# Reading minibinder mutations against a CdiI immunity protein

The surface this binder covers is built mostly from helices, and it mixes exposed aromatic and aliphatic side chains with polar and acidic ones. It belongs to the target, a CdiI immunity protein domain-containing protein from Actinomycetes. Every structure and binding outcome here is a computed prediction, and none comes from an experiment.

Target sequence: MERDSQLVRDLVAVAPGFEDLFDAHVFNEEGVLPHVFFWDVVQETVASFLGGSGTDWRVTLRFLEEQLRLDVPEVGQVVTTSFLFNLPWSDQPGYDLVDHLGPALSARFAAVRPSG

Starting binder, 93 residues: MRKEHIVRKHNGVWYALVILMSDGDPIAMSLPAESEKEAKEWIEKILDLGEEFDQAGLFSQSEEFIKKAAELIGEDPEEVKRGTWPLFASGLD

Predicted complex (target, then binder):
């Protein structure tokens, strides 16, 4: 199994609130598209942060922090390009989620979005 | 070249999502369109362009890719660049 697809499965394992999203994704795409799935993950995480429902956004951020620290290129690419890059902009609801990024995620976010 | 793409509606806006993976870092685009139909049309054009660049060995030419993609979809190159990793942040500041 490719490391980026394993990242998706590992997220669902630690954050079961993503099970319905994952099942729909696999059904619709007939497999796992890690970048597409993590675009959905970022939206769900922001929605959880704003409404306090759905998946647990703290668990998700902790998981991604740990995964980025593993320094596996394919994992880092998904986390960077599909999660961090797609976080809300400073004029959008949910931007405050950026203040909750752990040290590794925060450093990578600053690198890919230096103006915030 | 590996590719992922989808049309998504988020906060009332239709997005064309395209991720192109060859050697090196992916080119990832998240582009707001006026409609679902437009987002789908943009995806088709961008995928065709991506295949052309990959076959020609030009995939590392991400600035040229963005310029041609913008021309194909009729959008301002700076707006396309803003929605495209990896060139979004460093090239404008």

The binder's first two strands lie against target His35, Val36 and Trp39, with binder Arg2 and Arg8 reaching nearby acids. Its third strand meets target Gln77, and its fourth covers the patch around target Phe85. Each round makes one mutation in the incumbent, the best binder so far.

## Round 1: W85I

Q: What happens when binder Trp85, on the fourth strand, becomes isoleucine?

A: The ranking stays about level, so the start remains the incumbent. The pose shifts, but the smaller side chain meets the same target residues as the indole ring: Thr80, Thr81, Phe85 and Val112.

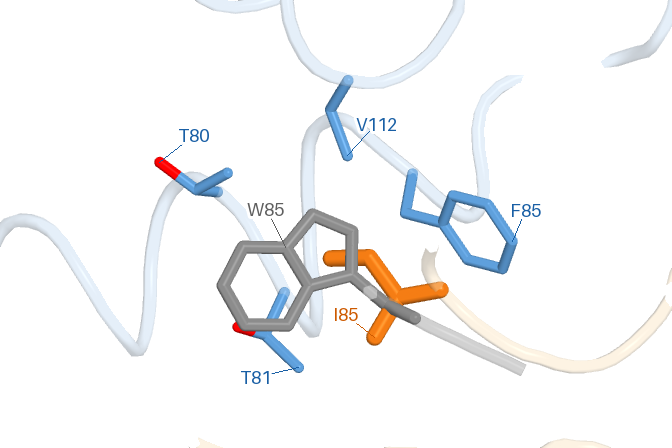
W85I is shown with the old side chain gray, the new one orange, and target Thr80, Thr81, Phe85 and Val112 blue. Each close-up shows one of several predicted models, with close polar atoms joined by dashes; the text follows the consensus of the predictions, so the two can differ.

## Round 2: A89L

Q: How does leucine fare in place of binder Ala89, in a loop?

A: Computed binding hardly moves, and alanine stays. Alanine has no lasting contact with the target, and leucine only grazes target Val112, probably burying too little surface to matter.

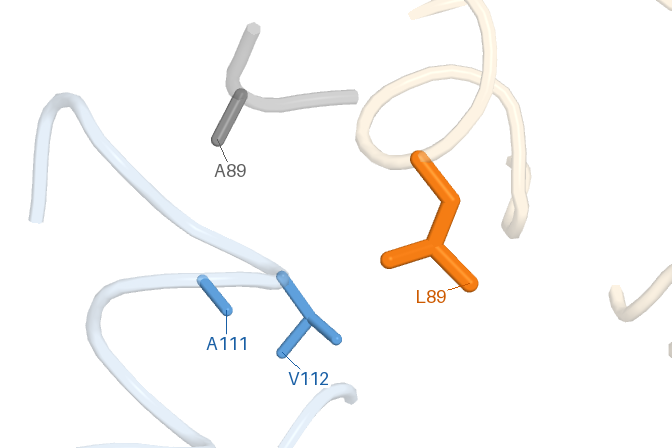
A89L appears near target Ala111 and Val112, with the old binder laid onto the new pose.

## Round 3: R2M

Q: What follows from replacing binder Arg2, on the first strand, with methionine?

A: The variant ranks worse and is dropped. Arginine forms salt bridges with target Glu2 and Asp4, which uncharged methionine cannot do. That loss may matter in this design, but the variant's placement is too uncertain to tell.

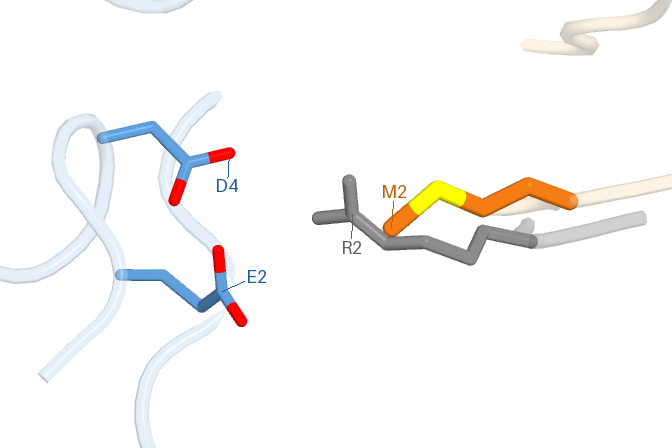
R2M is shown beside target Glu2 and Asp4.

## Round 4: R8E

Q: What if binder Arg8, further along that strand, becomes glutamate?

A: Computed binding goes down sharply, so arginine stays. It rests on target Trp39 and pairs with target Asp40. The variant has no reliable pose, but setting one acid opposite another plausibly turns attraction into repulsion.

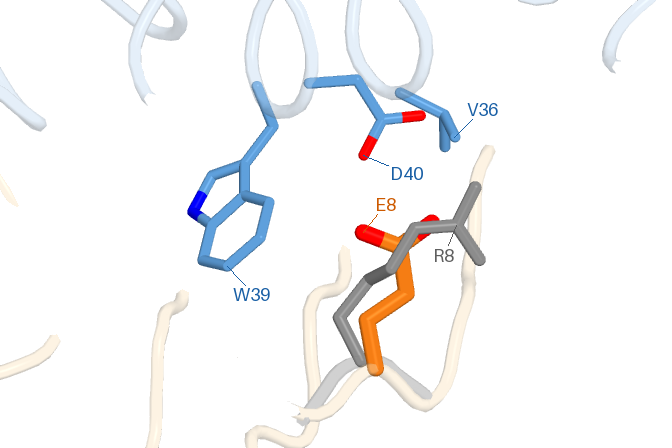
R8E appears with target Val36, Trp39 and Asp40, the variant laid onto the earlier pose.

## Round 5: I19H

Q: How does histidine do in place of binder Ile19, on the second strand?

A: It comes out far behind in the prediction and is discarded. Isoleucine sits against target His35, whereas the variant cannot be placed with confidence. A broad, polar ring may fit this space poorly.

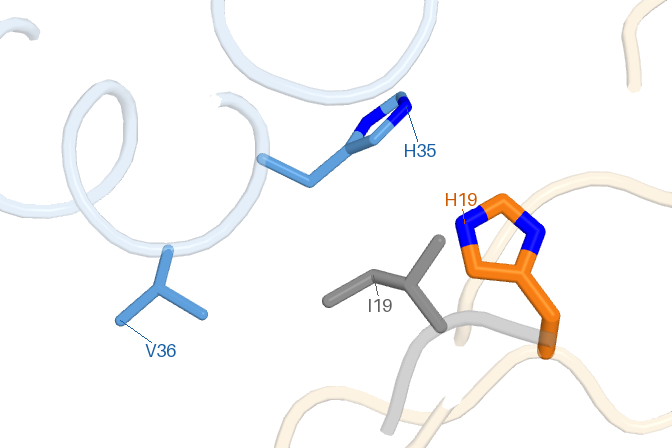
I19H is shown with target His35 and Val36.

## Round 6: A89W

Q: What does tryptophan do in place of the binder's loop residue Ala89?

A: It is predicted to be harmless but no help, and is not kept. Neither residue holds a contact with the target, so the large ring appears to go unused.

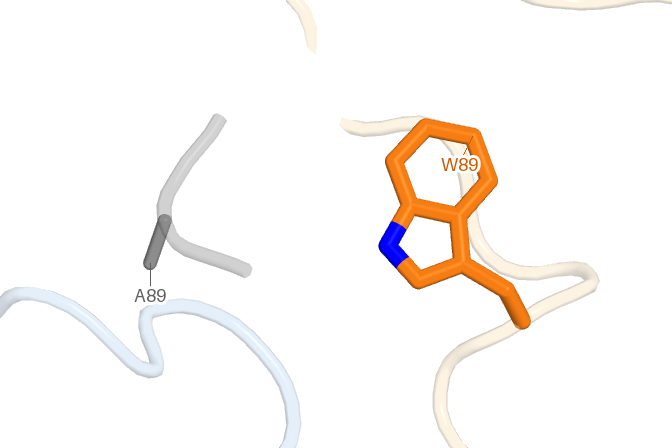
A89W is shown with the old binder laid onto the new pose and no target residue close enough to draw.

## Round 7: T84L

Q: What comes of changing binder Thr84, on the fourth strand, to leucine?

A: The two designs rank about equally, and threonine stays. It only brushes target Phe85. With leucine the pose shifts, and the more hydrophobic side chain finds no consistent partner.

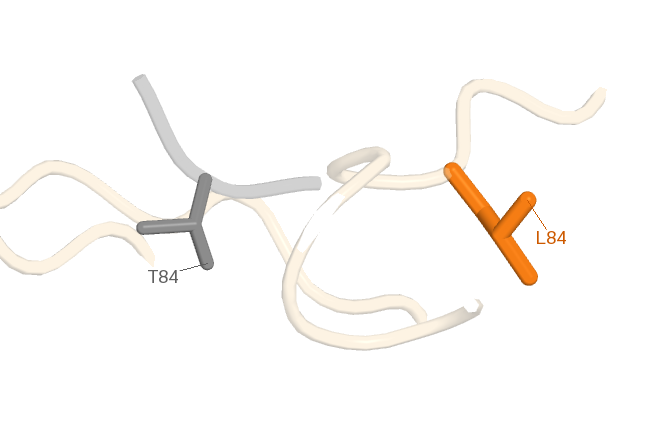
T84L appears with the old binder laid onto the new pose and no target residue within drawing range.

## Round 8: A28V

Q: How does the design respond when binder Ala28, on the third strand, becomes valine?

A: Predicted binding is essentially unchanged, so the start is still the incumbent. Valine's extra methyl groups turn a glancing touch on target Thr81 into packing, but an added contact need not improve a design.

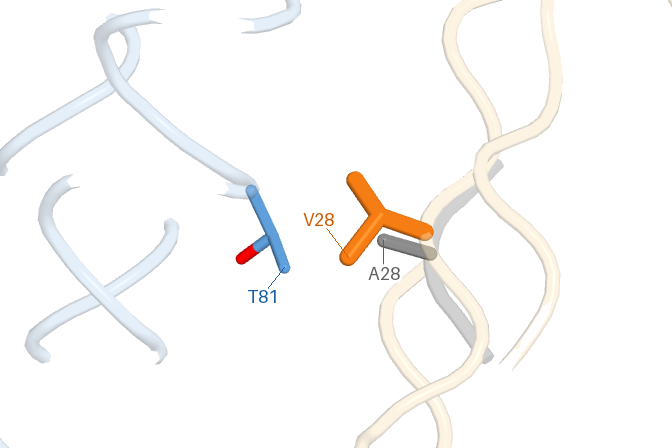
A28V is shown beside target Thr81.

## Round 9: P26V

Q: What happens when valine replaces binder Pro26, also on the third strand?

A: The variant ranks better and becomes the incumbent. Both residues lie against target Gln77, so that contact does not explain the gain. Valine suits strands and has the backbone NH that proline lacks, which may underlie the accompanying shift in pose.

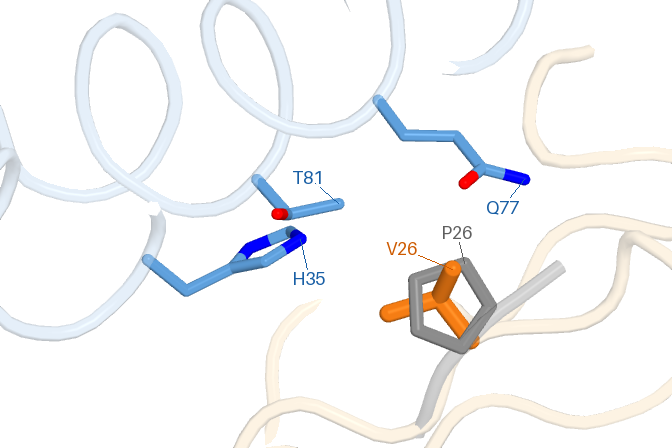
P26V is shown with target His35, Gln77 and Thr81.

## Round 10: W85I

Q: With P26V in place, how does isoleucine fare at binder position 85?

A: It ranks far worse, and tryptophan stays. In this incumbent, binder Trp85 leans only on target Phe85, and the variant yields no trustworthy pose. The shifted arrangement may depend on the reach of the large ring.

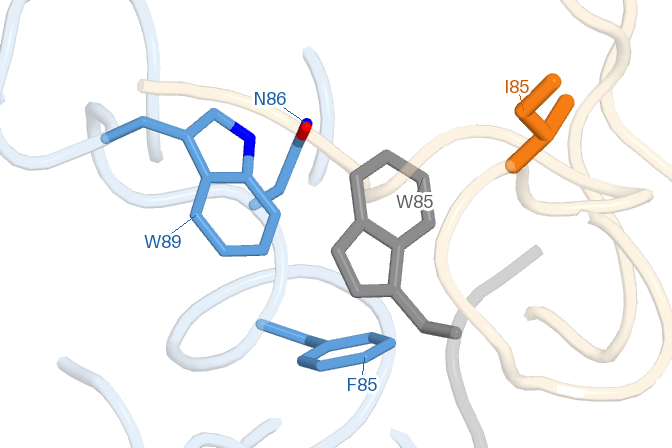
W85I appears with target Phe85, Asn86 and Trp89, the variant laid onto the earlier pose.

## Round 11: I6A

Q: What if binder Ile6, on the first strand, becomes alanine?

A: Computed binding goes up markedly, and I6A joins P26V in the incumbent. Alanine still meets target Val36, but the pose shifts. Binder Arg8 gains a salt bridge with target Glu29 and packs against target Asp40, while binder Ser30 gains a hydrogen bond to target Trp39. The short side chain probably lets the strands settle closer.

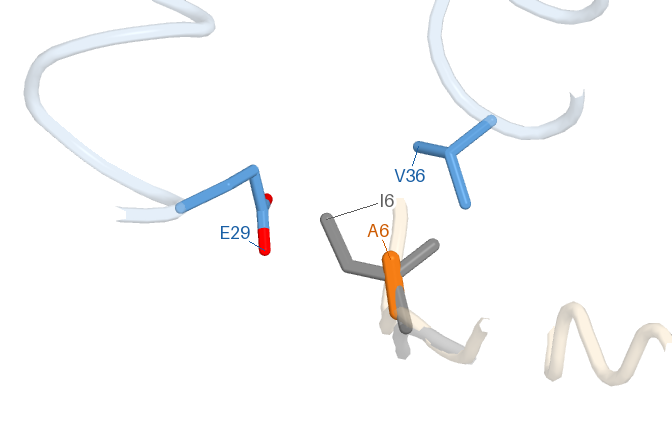
I6A is shown with target Glu29 and Val36.

## Round 12: R8F

Q: How does phenylalanine do in place of Arg8 on the binder's first strand?

A: It is predicted to be very harmful and is rejected. Arginine bridges target Glu29 and Asp40 while lying on target Trp39. The variant takes a different pose, with phenylalanine against target Thr80, Arg108 and Val112, which suggests that the positive charge helps set the binder's orientation.

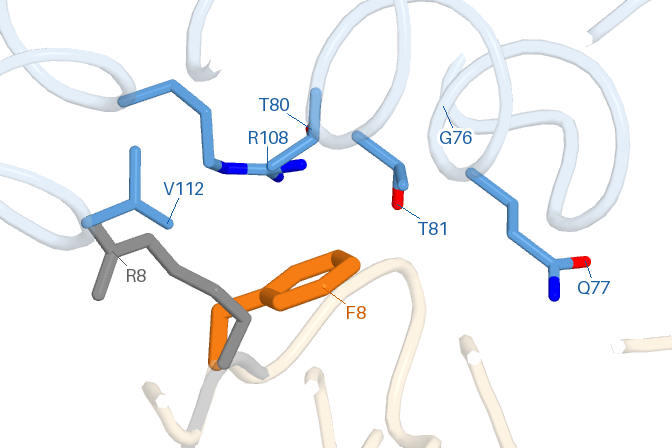
R8F appears with target Gly76, Gln77, Thr80, Thr81, Arg108 and Val112, the old binder laid onto the new pose.

## Round 13: L92P

Q: What follows when binder Leu92, in the terminal loop, becomes proline?

A: The prediction is close to a tie, and leucine stays. Neither residue engages the target steadily, so restricting the backbone here seems to matter little.

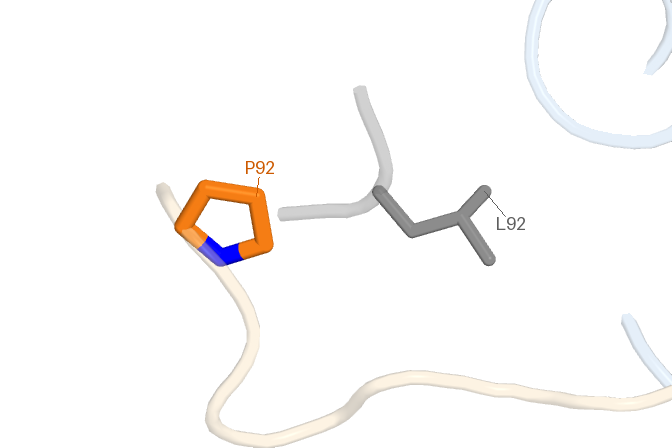
L92P is shown with the old binder laid onto the new pose and no target residue near enough to include.

## Round 14: I19T

Q: What does threonine do in place of Ile19 on the binder's second strand?

A: Computed binding holds about steady, leaving the incumbent in place. Threonine keeps the contact with target His35. Like isoleucine it branches at the beta carbon, so histidine's poor showing likely reflects shape more than polarity.

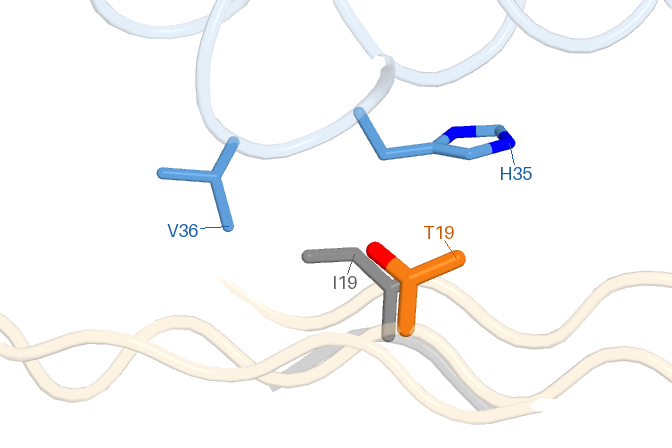
I19T is shown beside target His35 and Val36.

## Round 15: R2Y

Q: How does tyrosine compare with Arg2 on the binder's first strand?

A: It ranks about the same and is not carried forward. The salt bridges to target Glu2 and Asp4 give way to a light touch on target Pro34, and the backbone of binder Gly24 loses its hydrogen bond to target Gln77. These links appear dispensable here, so the earlier setback with methionine cannot mean that the charge is always needed.

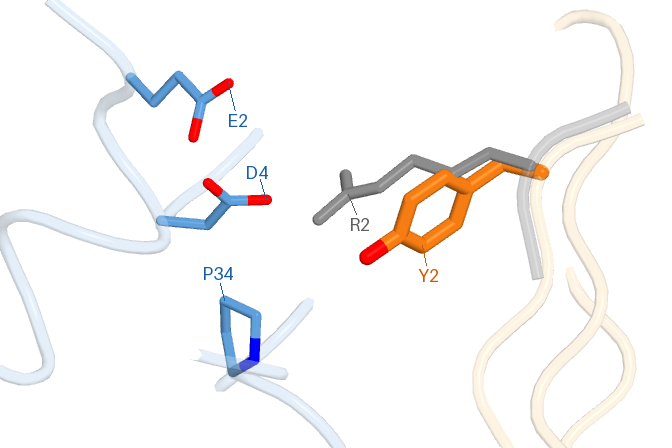
R2Y is shown with target Glu2, Asp4 and Pro34.

## Round 16: W85I

Q: With both P26V and I6A in place, how does isoleucine fare at binder position 85?

A: It comes out far ahead in the prediction and enters the incumbent. Tryptophan covers target Thr80, Thr81, Phe85 and Val112. Isoleucine keeps the last three, and binder Leu87 now packs against target Thr80 and Thr81. Removing the ring seems to make room for that neighbour in this pose. The same mutation is thus predicted to be neutral, harmful or helpful depending on the rest of the binder.

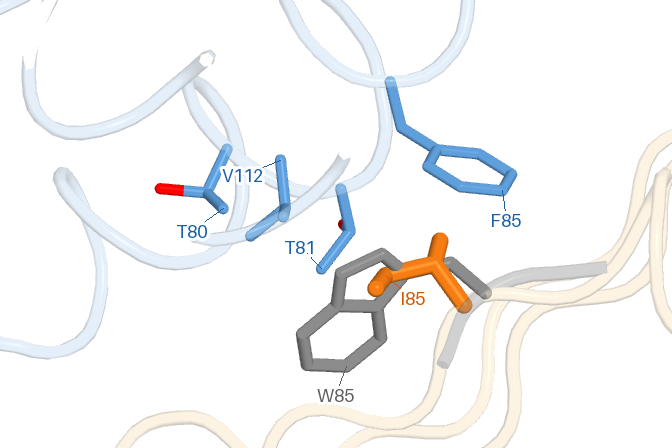
W85I is shown among target Thr80, Thr81, Phe85 and Val112.

## Round 17: A6L

Q: What if binder Ala6, on the first strand, becomes leucine?

A: Computed binding drops steeply, so alanine stays. Leucine still contacts target Val36, but binder Arg8 loses its salt bridge to target Glu29 and its packing against target Asp40, and binder Glu4 comes away from target Pro34. As with isoleucine, bulk here probably props the strand off the surface.

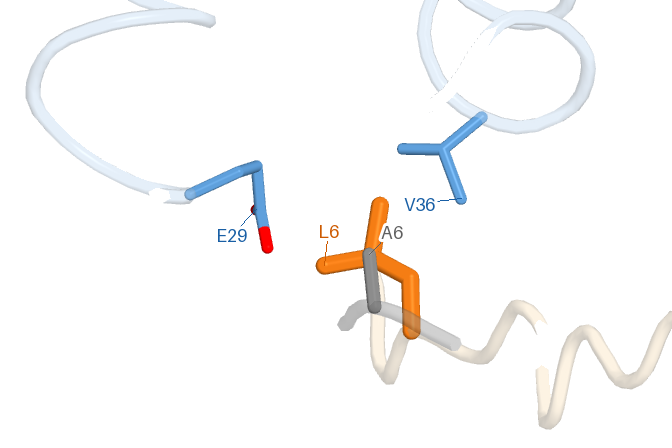
A6L is shown beside target Glu29 and Val36.

## Round 18: G83Y

Q: What comes of replacing binder Gly83, in the third helix, with tyrosine?

A: The ranking barely changes, and glycine is retained. Both residues merely skim target Phe85. Binder Ser30 moves its hydrogen bond from target Trp39 to target Asn86, apparently an even trade.

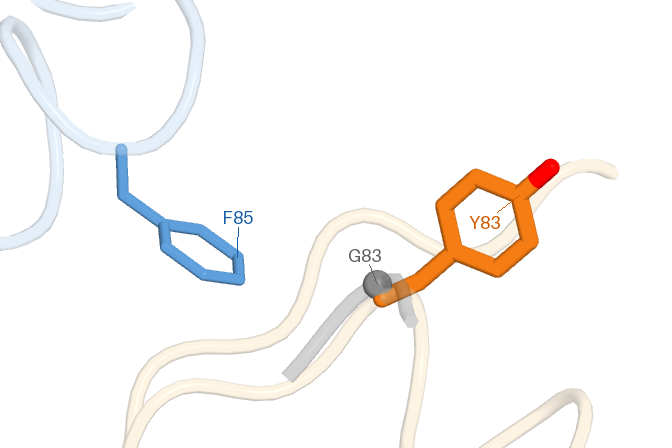
G83Y is shown near target Phe85.

## Round 19: V26I

Q: How does isoleucine do in place of Val26 on the binder's third strand?

A: It is roughly level in the prediction, so valine stays. Isoleucine keeps the contact with target Gln77 and also reaches target His35 and Thr81. The beta-branched shape the two share may count for more than the extra reach.

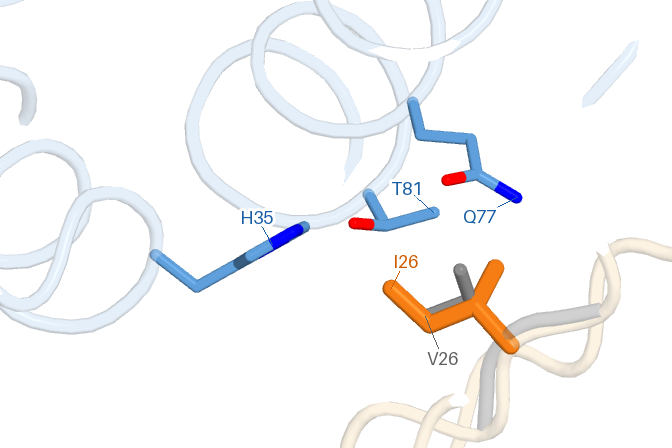
V26I is shown with target His35, Gln77 and Thr81.

## The resulting design: I6A, P26V and W85I

The best design is the incumbent from round 16, carrying I6A, P26V and W85I. It ranks far better than the start, and its interface is predicted with confidence.

Its sequence: MRKEHAVRKHNGVWYALVILMSDGDVIAMSLPAESEKEAKEWIEKILDLGEEFDQAGLFSQSEEFIKKAAELIGEDPEEVKRGTIPLFASGLD

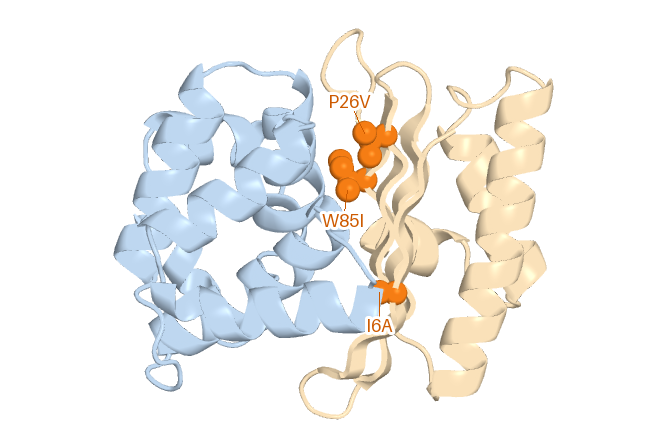
The whole final complex shows the target in pale blue and the binder in pale orange, with side chains that differ from the start as orange spheres.

## What this target wants from a binder

The predictions favor arginine at binder position 8, lying on target Trp39 and pairing with target Glu29 and Asp40. They also favor a small residue, alanine, at binder position 6 over target Val36. Binder Glu4, His10, Tyr15, Leu17 and Met21 complete the modelled contacts around target His35 and Trp39, though no mutation tests them.

Elsewhere the preference is for beta-branched side chains: isoleucine or threonine at binder position 19 against target His35, and valine or isoleucine at binder position 26 against target Gln77. Isoleucine at binder position 85 shares the patch around target Thr81 with binder Leu87, but comes out ahead only in the design that already has Ala6 and Val26.

On the binder, the predictions argue against glutamate or phenylalanine at position 8, bulk at 6, histidine at 19 and proline at 26. Arginine is a reasonable default at 2, where methionine ranks worse in one design and tyrosine is tolerated in another. The substitutions at 28, 83, 84, 89 and 92 bring no computed gain. Overall, this surface seems to favor side chains sized to let their neighbours reach the target too.